# Designing a minibinder against the Antitoxin Xre/MbcA/ParS-like toxin-binding domain-containing protein from Gammaproteobacteria

Target sequence: MDAGSPISRRDFASRILESWGLETRPREGLLDKDENVLAVLSIYDSLHAIYEGDKDRASQWPGRPNRAFDGLRPLDAMLSGDIERVAKYLPYHVYNA

Starting binder: QRRRHLTPRQLRRELLRAFMAAVLDYGTEDPDATDEDDATVRAITAAFYRLANALSDLTVDDVVAVIASVSSSPPAQRLIDAIRAV

Computed backbone of the complex, before any changes:
């Protein structure tokens, strides 16, 4: 391993999912698909733009039950294969893309 | 006293952020919300984006007016309060 090699997108996405509270096995399962890696990065960017200056709120949102997800956590939607629904729900990201 | 001076571009960014944060908070924090309240928040969000796409510069008053034009219900008032706090 070369010193100073940049962290891969998959490794960064894994650290993001860990910060949202996912255990190793669900993280690995979600990140097997490249589109899910990109979606995790997009959701992270949107949450931190929306909650600028409040990293705790940004990191806690995916694990909190939410009316837009029928009372389930946004993380539950991600794990059930519907991560694009979560990405599209964050209108700040869509609005500024 | 000591407050940030926002350019029109910075104010637009802060209004967009405050609005989106309030919508996300509504989803996690309103125990009394109904299906009608959910529909109201969706309608306000659509109206807000139409306003933001139509105007180069947003003001607090513009955003408050568009929210109030859709609804006077408690979820609408909470969104207005968030905007006025900017």
């Amino acid at each position: 391993m070369d010193a100073g090699s940049p962290i891969s997108r998959r490794d960064f996405a894994s650290r993001i999912l860990e910060s949202w509270g996912l255990e190793t096995r669900p993280r690995e399962g979600l990140l097997d698909k490249d589109e899910n890696v990109l979606a995790v990065l997009s959701i992270y960017d949107s949450l931190h733009a929306i909650y600028e200056g409040d990293k705790d709120r940004a990191s806690q949102w995916p694990g909190r039950p939410n009316r837009a997800f029928d009372g389930l956590r946004p993380l539950d939607a991600m794990l059930s294969g519907d991560i694009e629904r979560v990405a599209k729900y964050l209108p700040y990201h869509v609005y500024n893309a | 006293q000591r407050r940030r001076h926002l350019t029109p571009r910075q104010l637009r960014r802060e209004l967009l952020r405050a609005f989106m944060a309030a919508v996300l908070d509504y989803g996690t924090e309103d125990p009394d919300a109904t299906d009608e309240d959910d529909a109201t928040v969706r309608a306000i969000t659509a109206a807000f984006y139409r306003l933001a796409n139509a105007l180069s510069d947003l003001t607090v008053d513009d955003v408050v007016a568009v929210i109030a034009s859709v609804s006077s219900s408690p979820p609408a008032q909470r969104l207005i309060d968030a905007i006025r706090a900017v």

The structures and every statement about binding here come from computation, not from experiments.

## Helix 1 and the loop after it

The first variant carries E14->L and R17->Q in the binder's helix 1 and T34->Q in the loop beyond it. Predicted affinity falls sharply, so the starting design remains the parent. There, R17 pairs with the target's E52 and its side chain hydrogen-bonds to the backbone of A49, while E14 sits near E52 with the same charge and T34 only grazes R67. The variant has no reliable modelled placement, so its new contacts can't be read. Glutamine's lack of charge, which rules out the ionic pair with E52, is a likely part of the loss.

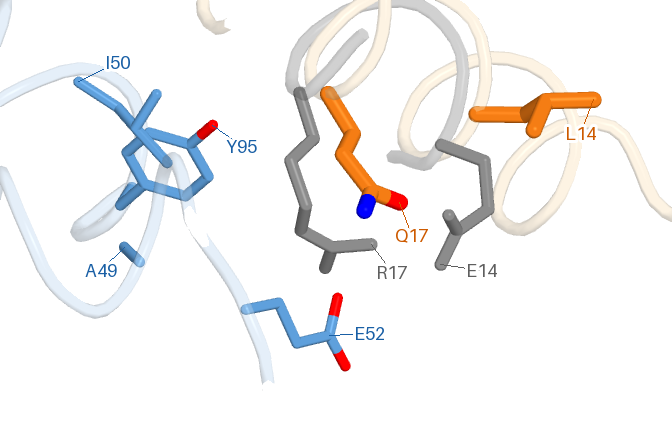
Close-up of R17->Q and E14->L near target residues A49, I50, E52 and Y95, with the old side chains gray, the new ones orange and the target blue. The close-ups each come from a single predicted structure, whose polar contacts are dashed; a bond that most other predictions lack is treated as absent in the text.

Next come D25->Q in helix 1, A33->T in the loop and D38->Y in helix 2. This variant is expected to reduce affinity greatly, and the parent stands. In the parent, D25 hydrogen-bonds to the target's Y51 and forms a salt bridge with R57; D38 forms another with R67, which also receives a hydrogen bond from the backbone of A33. The variant's pose is too uncertain to show what replaces these. Losing two negative charges that face arginines probably hurts.

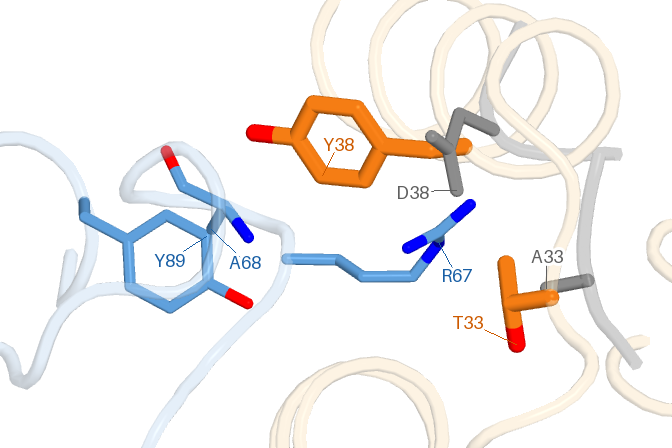
Close-up of D38->Y and A33->T near target residues R67, A68 and Y89.

Three helix 1 mutations follow: R13->W, A21->S and Y26->F. Predicted affinity drops steeply, and the parent is kept. Yet W13 gains packing against the target's V94 where R13 only brushed Y92, S21 still rests on Y51, F26 still grazes R67, and the backbone of T34 picks up a hydrogen bond to R67. These contacts don't explain the fall.

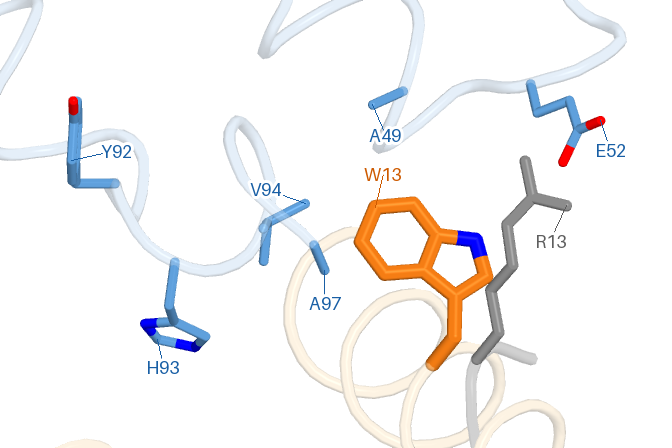
Close-up of R13->W near target residues A49, E52, Y92, H93, V94 and A97.

Another helix 1 set combines L24->F, D25->E and G27->W. A large fall in predicted affinity leaves the parent in place. F24 keeps the target's I50, Y51, Y89 and L90 and adds P91, but gives up W61. E25 holds on to Y51 and R57 and also pairs with R64, while W27 keeps the backbone bond to R67 and packs against it. Elsewhere, L16 loses Y95, T28 loses R64 and the A33 backbone bond to R67 disappears. The added bulk may be unsettling these neighbors, though the variant can't say which mutation is responsible.

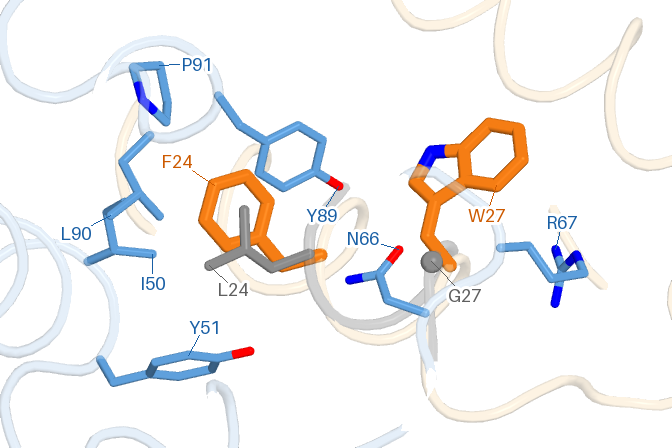
Close-up of L24->F and G27->W near target residues I50, Y51, N66, R67, Y89, L90 and P91.

M20->W, A21->I and G27->Q, all in helix 1, make up the next variant. It is expected to reduce affinity, by a plain rather than a large margin, and the parent is retained. M20 touches the target's I50, P91 and Y92; W20 keeps only P91. I21 still packs against Y51, and Q27 keeps the backbone bond to R67 while reaching A68. D25's hydrogen bond to Y51 is lost, as is Y49's contact with P91. Tryptophan's size may fit poorly at position 20.

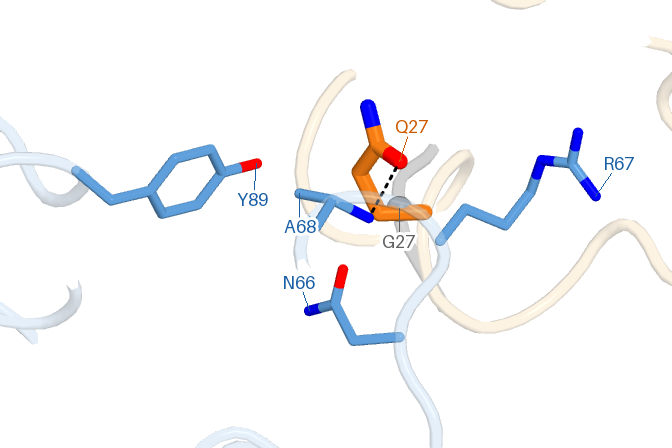
Close-up of G27->Q near target residues N66, R67, A68 and Y89.

## Positions 21 and 49, and the loop near R67

Here A21->K in helix 1 is joined by Y49->F in helix 2 and L58->A in a loop. Predicted affinity rises, and this variant becomes the parent. K21 still packs against the target's Y51, although it now lies near R57, which has the same charge. F49 keeps P91 but no longer touches Y95, and position 58 has no steady contact before or after. Phenylalanine, lacking tyrosine's hydroxyl, may suit the greasy surface of P91, but the three mutations can't be credited separately.

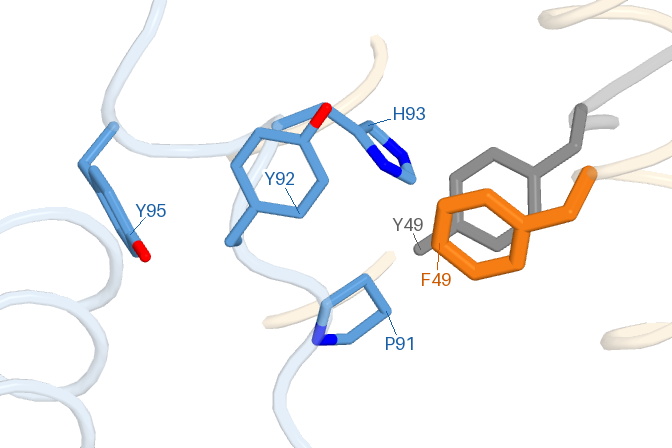
Close-up of Y49->F near target residues P91, Y92, H93 and Y95.

With K21, F49 and A58 in place, the following variant adds R13->M in helix 1 and both D35->Y and D38->Y in helix 2. Affinity is predicted to fall heavily, so the parent holds. R13 has no steady target contact to lose, and D35 merely grazes R67, but D38 packs against R67 and forms a salt bridge with it. No trustworthy pose emerges for the variant. Tyrosine can't supply the negative charge that R67 meets at position 38, a plausible contributor.

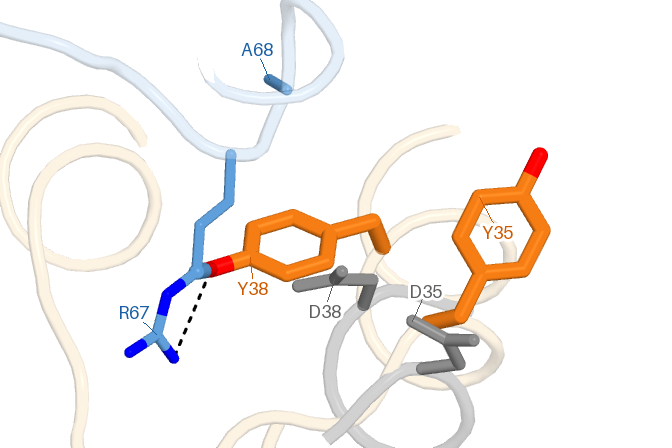
Close-up of D38->Y and D35->Y near target residues R67 and A68.

T28->A and E29->D lie at the end of helix 1, with T34->D in the loop. The variant is expected to reduce affinity plainly, and the parent is unchanged. T28 packs against the target's R64 and N66, and its backbone hydrogen-bonds to R64; A28 keeps only slight contact there. D29 retains the salt bridges that E29 makes with R57 and R64, while D34, like T34, just grazes R67. Alanine's smaller side chain may account for some of the lost packing.

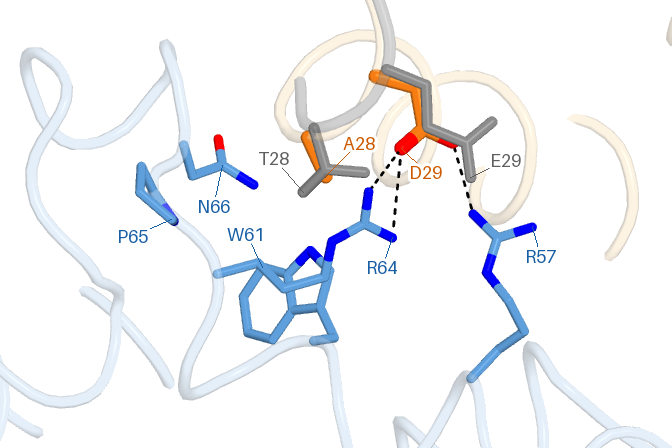
Close-up of T28->A and E29->D near target residues R57, W61, R64, P65 and N66.

D30->A and P31->K change the loop, as does L55->K farther along the binder. This variant is expected to enhance affinity, and it becomes the new parent. A30 grazes the target's R67 much as D30 did, K31 gains a similarly light touch, and K55 has no steady contact, like the leucine before it. T28 even loses its packing on N66. The contacts leave the gain unexplained.

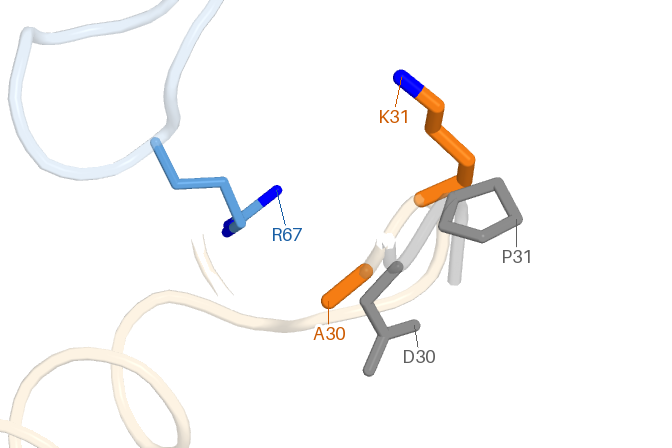
Close-up of D30->A and P31->K near target residue R67.

## Charged and aromatic positions

On this parent, which now also carries A30, K31 and K55, R17->E in helix 1 is combined with A33->L and T34->A in the loop. Predicted affinity plunges, and the parent stays. R17's side chain hydrogen-bonds to the backbone of the target's I50 and packs against that residue, while A33 contacts R67 through both its backbone and its side chain. The variant's placement is not dependable. Reversing the charge at position 17, in a region that includes the acidic E52, may be unfavorable.

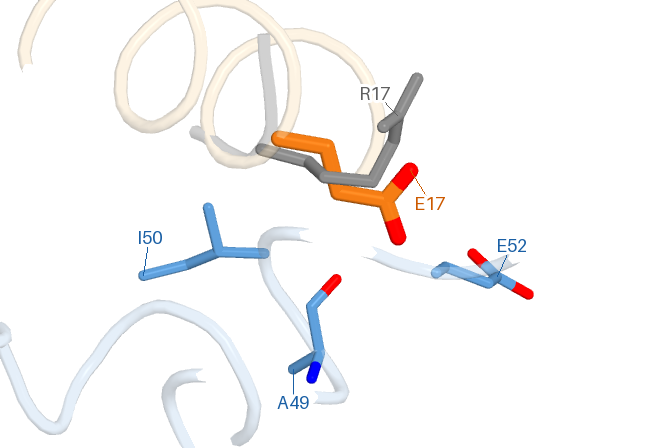
Close-up of R17->E near target residues A49, I50 and E52, with the variant laid onto the earlier design's pose.

R9->F, R12->V and D25->Q are spread along helix 1. The result is a steep decline in predicted affinity, with no change of parent. R9 only grazes the target's A97 and R12 has no steady contact, whereas D25 bonds to Y51 and pairs with R57. The variant's own contacts can't be trusted. Glutamine can't form the ionic pair with R57, which may matter here as it may have in the earlier D25->Q variant.

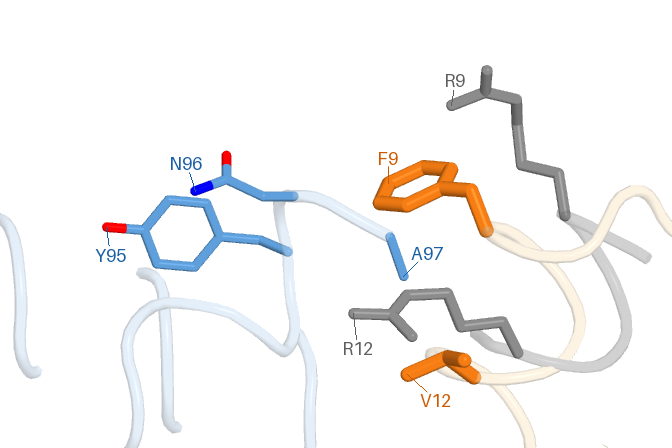
Close-up of R9->F and R12->V near target residues Y95, N96 and A97, with the variant laid onto the earlier design's pose.

R17->Y and E29->I in helix 1 are paired with D35->S in helix 2. Predicted affinity falls far below that of the parent, which is kept. R17 holds the target's I50, E29 forms a salt bridge with R64, and D35 lightly touches R67. The modelled pose is again unreliable. Isoleucine offers no charge to R64, one likely cost among the three changes.

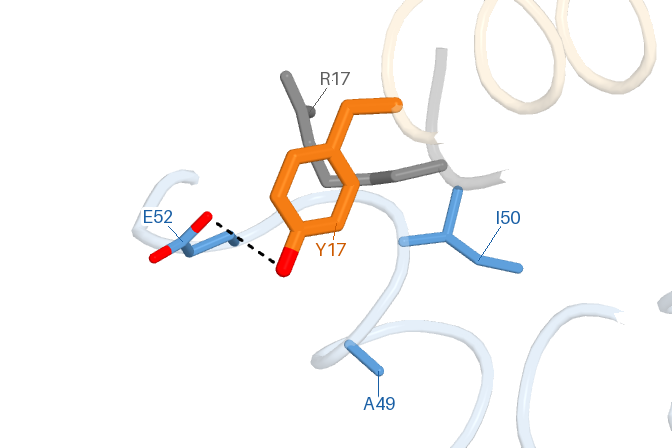
Close-up of R17->Y near target residues A49, I50 and E52.

Helix 1 takes Y26->F and E29->D in the next variant, and the loop takes A33->R. It is expected to reduce affinity strongly, so the parent remains. F26 loses Y26's packing on the target's R67, and D29 loses the salt bridge with R64, though aspartate kept that bridge in the earlier variant. R33 still packs against R67 but without the backbone hydrogen bond; D35 gains a salt bridge to R67. Placing one arginine against another probably brings repulsion.

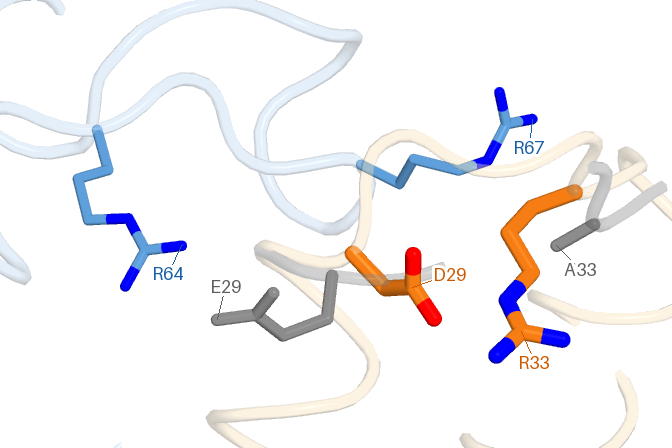
Close-up of A33->R and E29->D near target residues R64 and R67.

D25->S and E29->L in helix 1 come with F49->M in helix 2. A severe drop in predicted affinity keeps the parent in place. D25 and E29 form salt bridges with the target's R57 and R64, and F49 packs against P91. The variant can't be placed with confidence, but neither serine nor leucine carries the charge needed for those bridges, a probable source of loss.

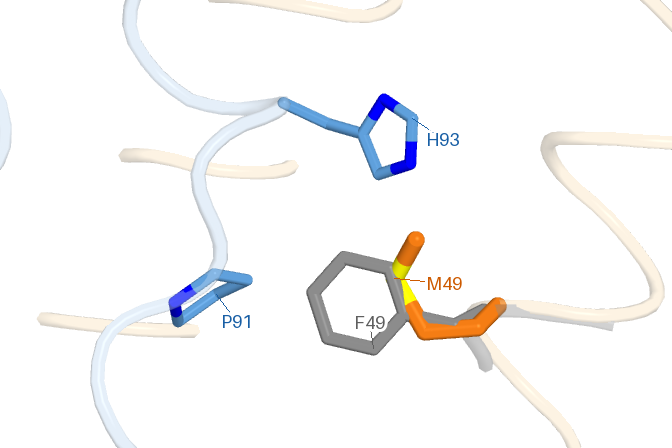
Close-up of F49->M near target residues P91 and H93, with the variant laid onto the earlier design's pose.

## Around L24 in helix 1

L16->R, L24->F and E29->K all fall in helix 1. Affinity is predicted to drop greatly, and the parent survives. L16 has no steady contact, L24 packs against the target's I50, Y51, W61 and L90, and E29 pairs with R64. The variant yields no dependable pose. Lysine at position 29 would turn attraction to R64 into repulsion, a likely handicap.

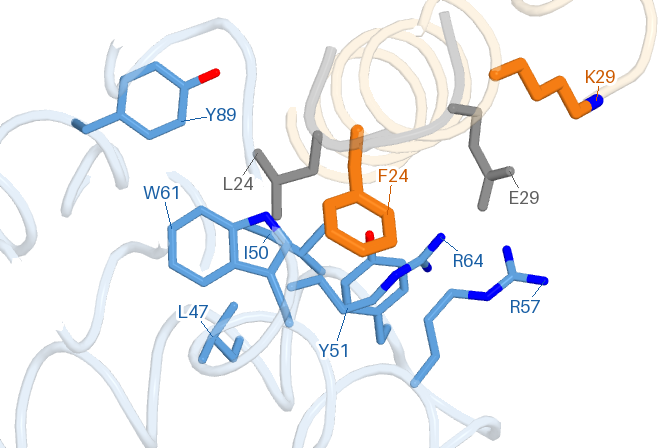
Close-up of L24->F and E29->K near target residues L47, I50, Y51, R57, W61, R64 and Y89, with the variant laid onto the earlier design's pose.

R13->K and L24->I in helix 1 meet A33->D in the loop. Predicted affinity is far lower, and the parent is not replaced. I24 keeps all of L24's target partners and adds Y89; K21 gains I50. D33 keeps its backbone bond to R67 but loses the packing there, and position 13 remains without steady contact. So small a contact loss doesn't account for so large a fall.

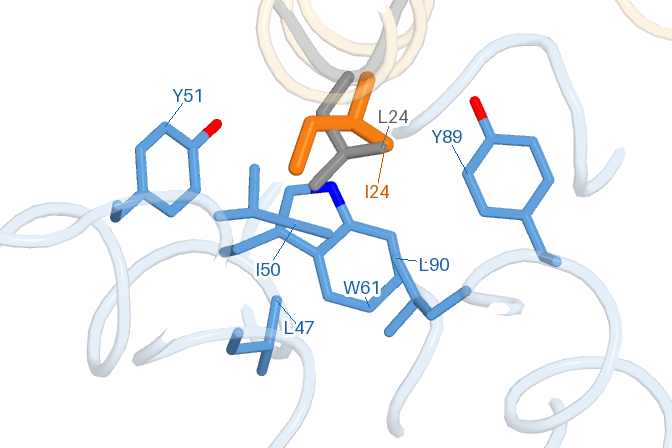
Close-up of L24->I near target residues L47, I50, Y51, W61, Y89 and L90.

R13->Q, L16->P and L24->F again share helix 1. The variant is expected to reduce affinity severely, leaving the parent as it was. Q13 makes no steady contact, P16 gains packing on the target's Y95, and F24 gains Y89 but loses W61, as it did in the earlier L24->F variant with a readable pose. Proline tends to disrupt helices, so it may cost more than its new contact returns.

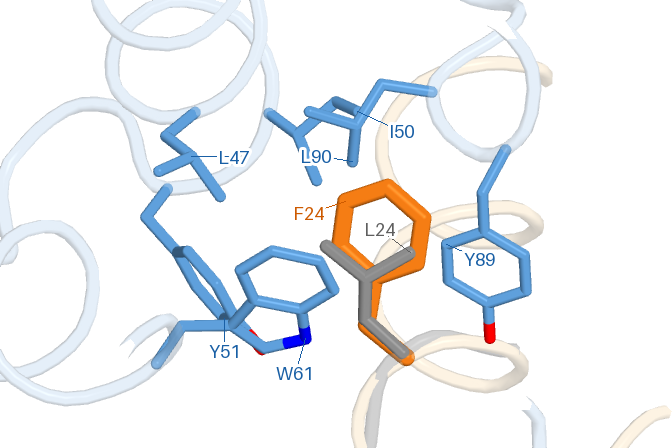
Close-up of L24->F near target residues L47, I50, Y51, W61, Y89 and L90.

## The complete interface

The best design overall is the parent carrying A21->K, Y49->F, L58->A, D30->A, P31->K and L55->K. Its predicted affinity is far above that of the starting binder, and its modelled interface is confident.

Final binder: QRRRHLTPRQLRRELLRAFMKAVLDYGTEAKDATDEDDATVRAITAAFFRLANAKSDATVDDVVAVIASVSSSPPAQRLIDAIRAV

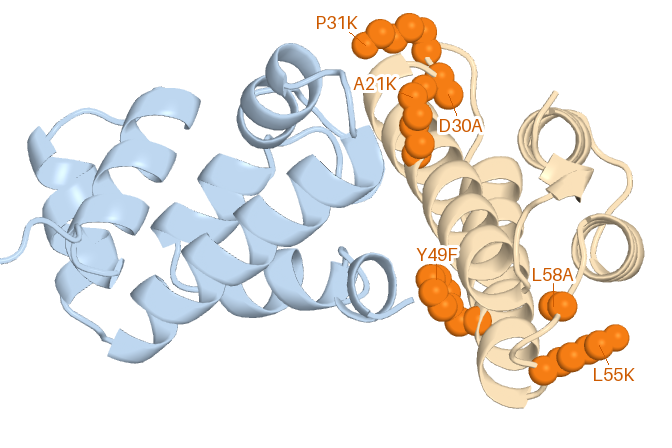
The whole final complex, with the target pale blue, the binder pale orange and the side chains that differ from the start shown as orange spheres.

## What this target wants from a binder

The predictions favor a greasy center flanked by acids. L24 fills the center against the target's I50, Y51, W61 and L90; phenylalanine and isoleucine there appear only in losing variants, always with other mutations. M20 supports it at I50, and F49 covers P91.

Around that center, the target's arginines call for negative charge: D25 for R57, E29 for R64 and D38 for R67. Neutral replacements at these positions all sit in losing groups. Swapping one acid for the other can preserve salt bridges, but hasn't improved a design. R17 is best left as arginine, since glutamine, glutamate and tyrosine all accompany sharp losses.

Near R67, small residues at G27 and A33 go with the backbone hydrogen bonds, and larger ones bring no predicted gain. Lysine is accepted at position 21 within a winning group, as are the changes at 30, 31, 55 and 58, though none is proven helpful alone. The predictions advise against positive charge at positions 29 and 33, bulk at 27 and proline at 16, with the caution that every one of these mutations was tried in company.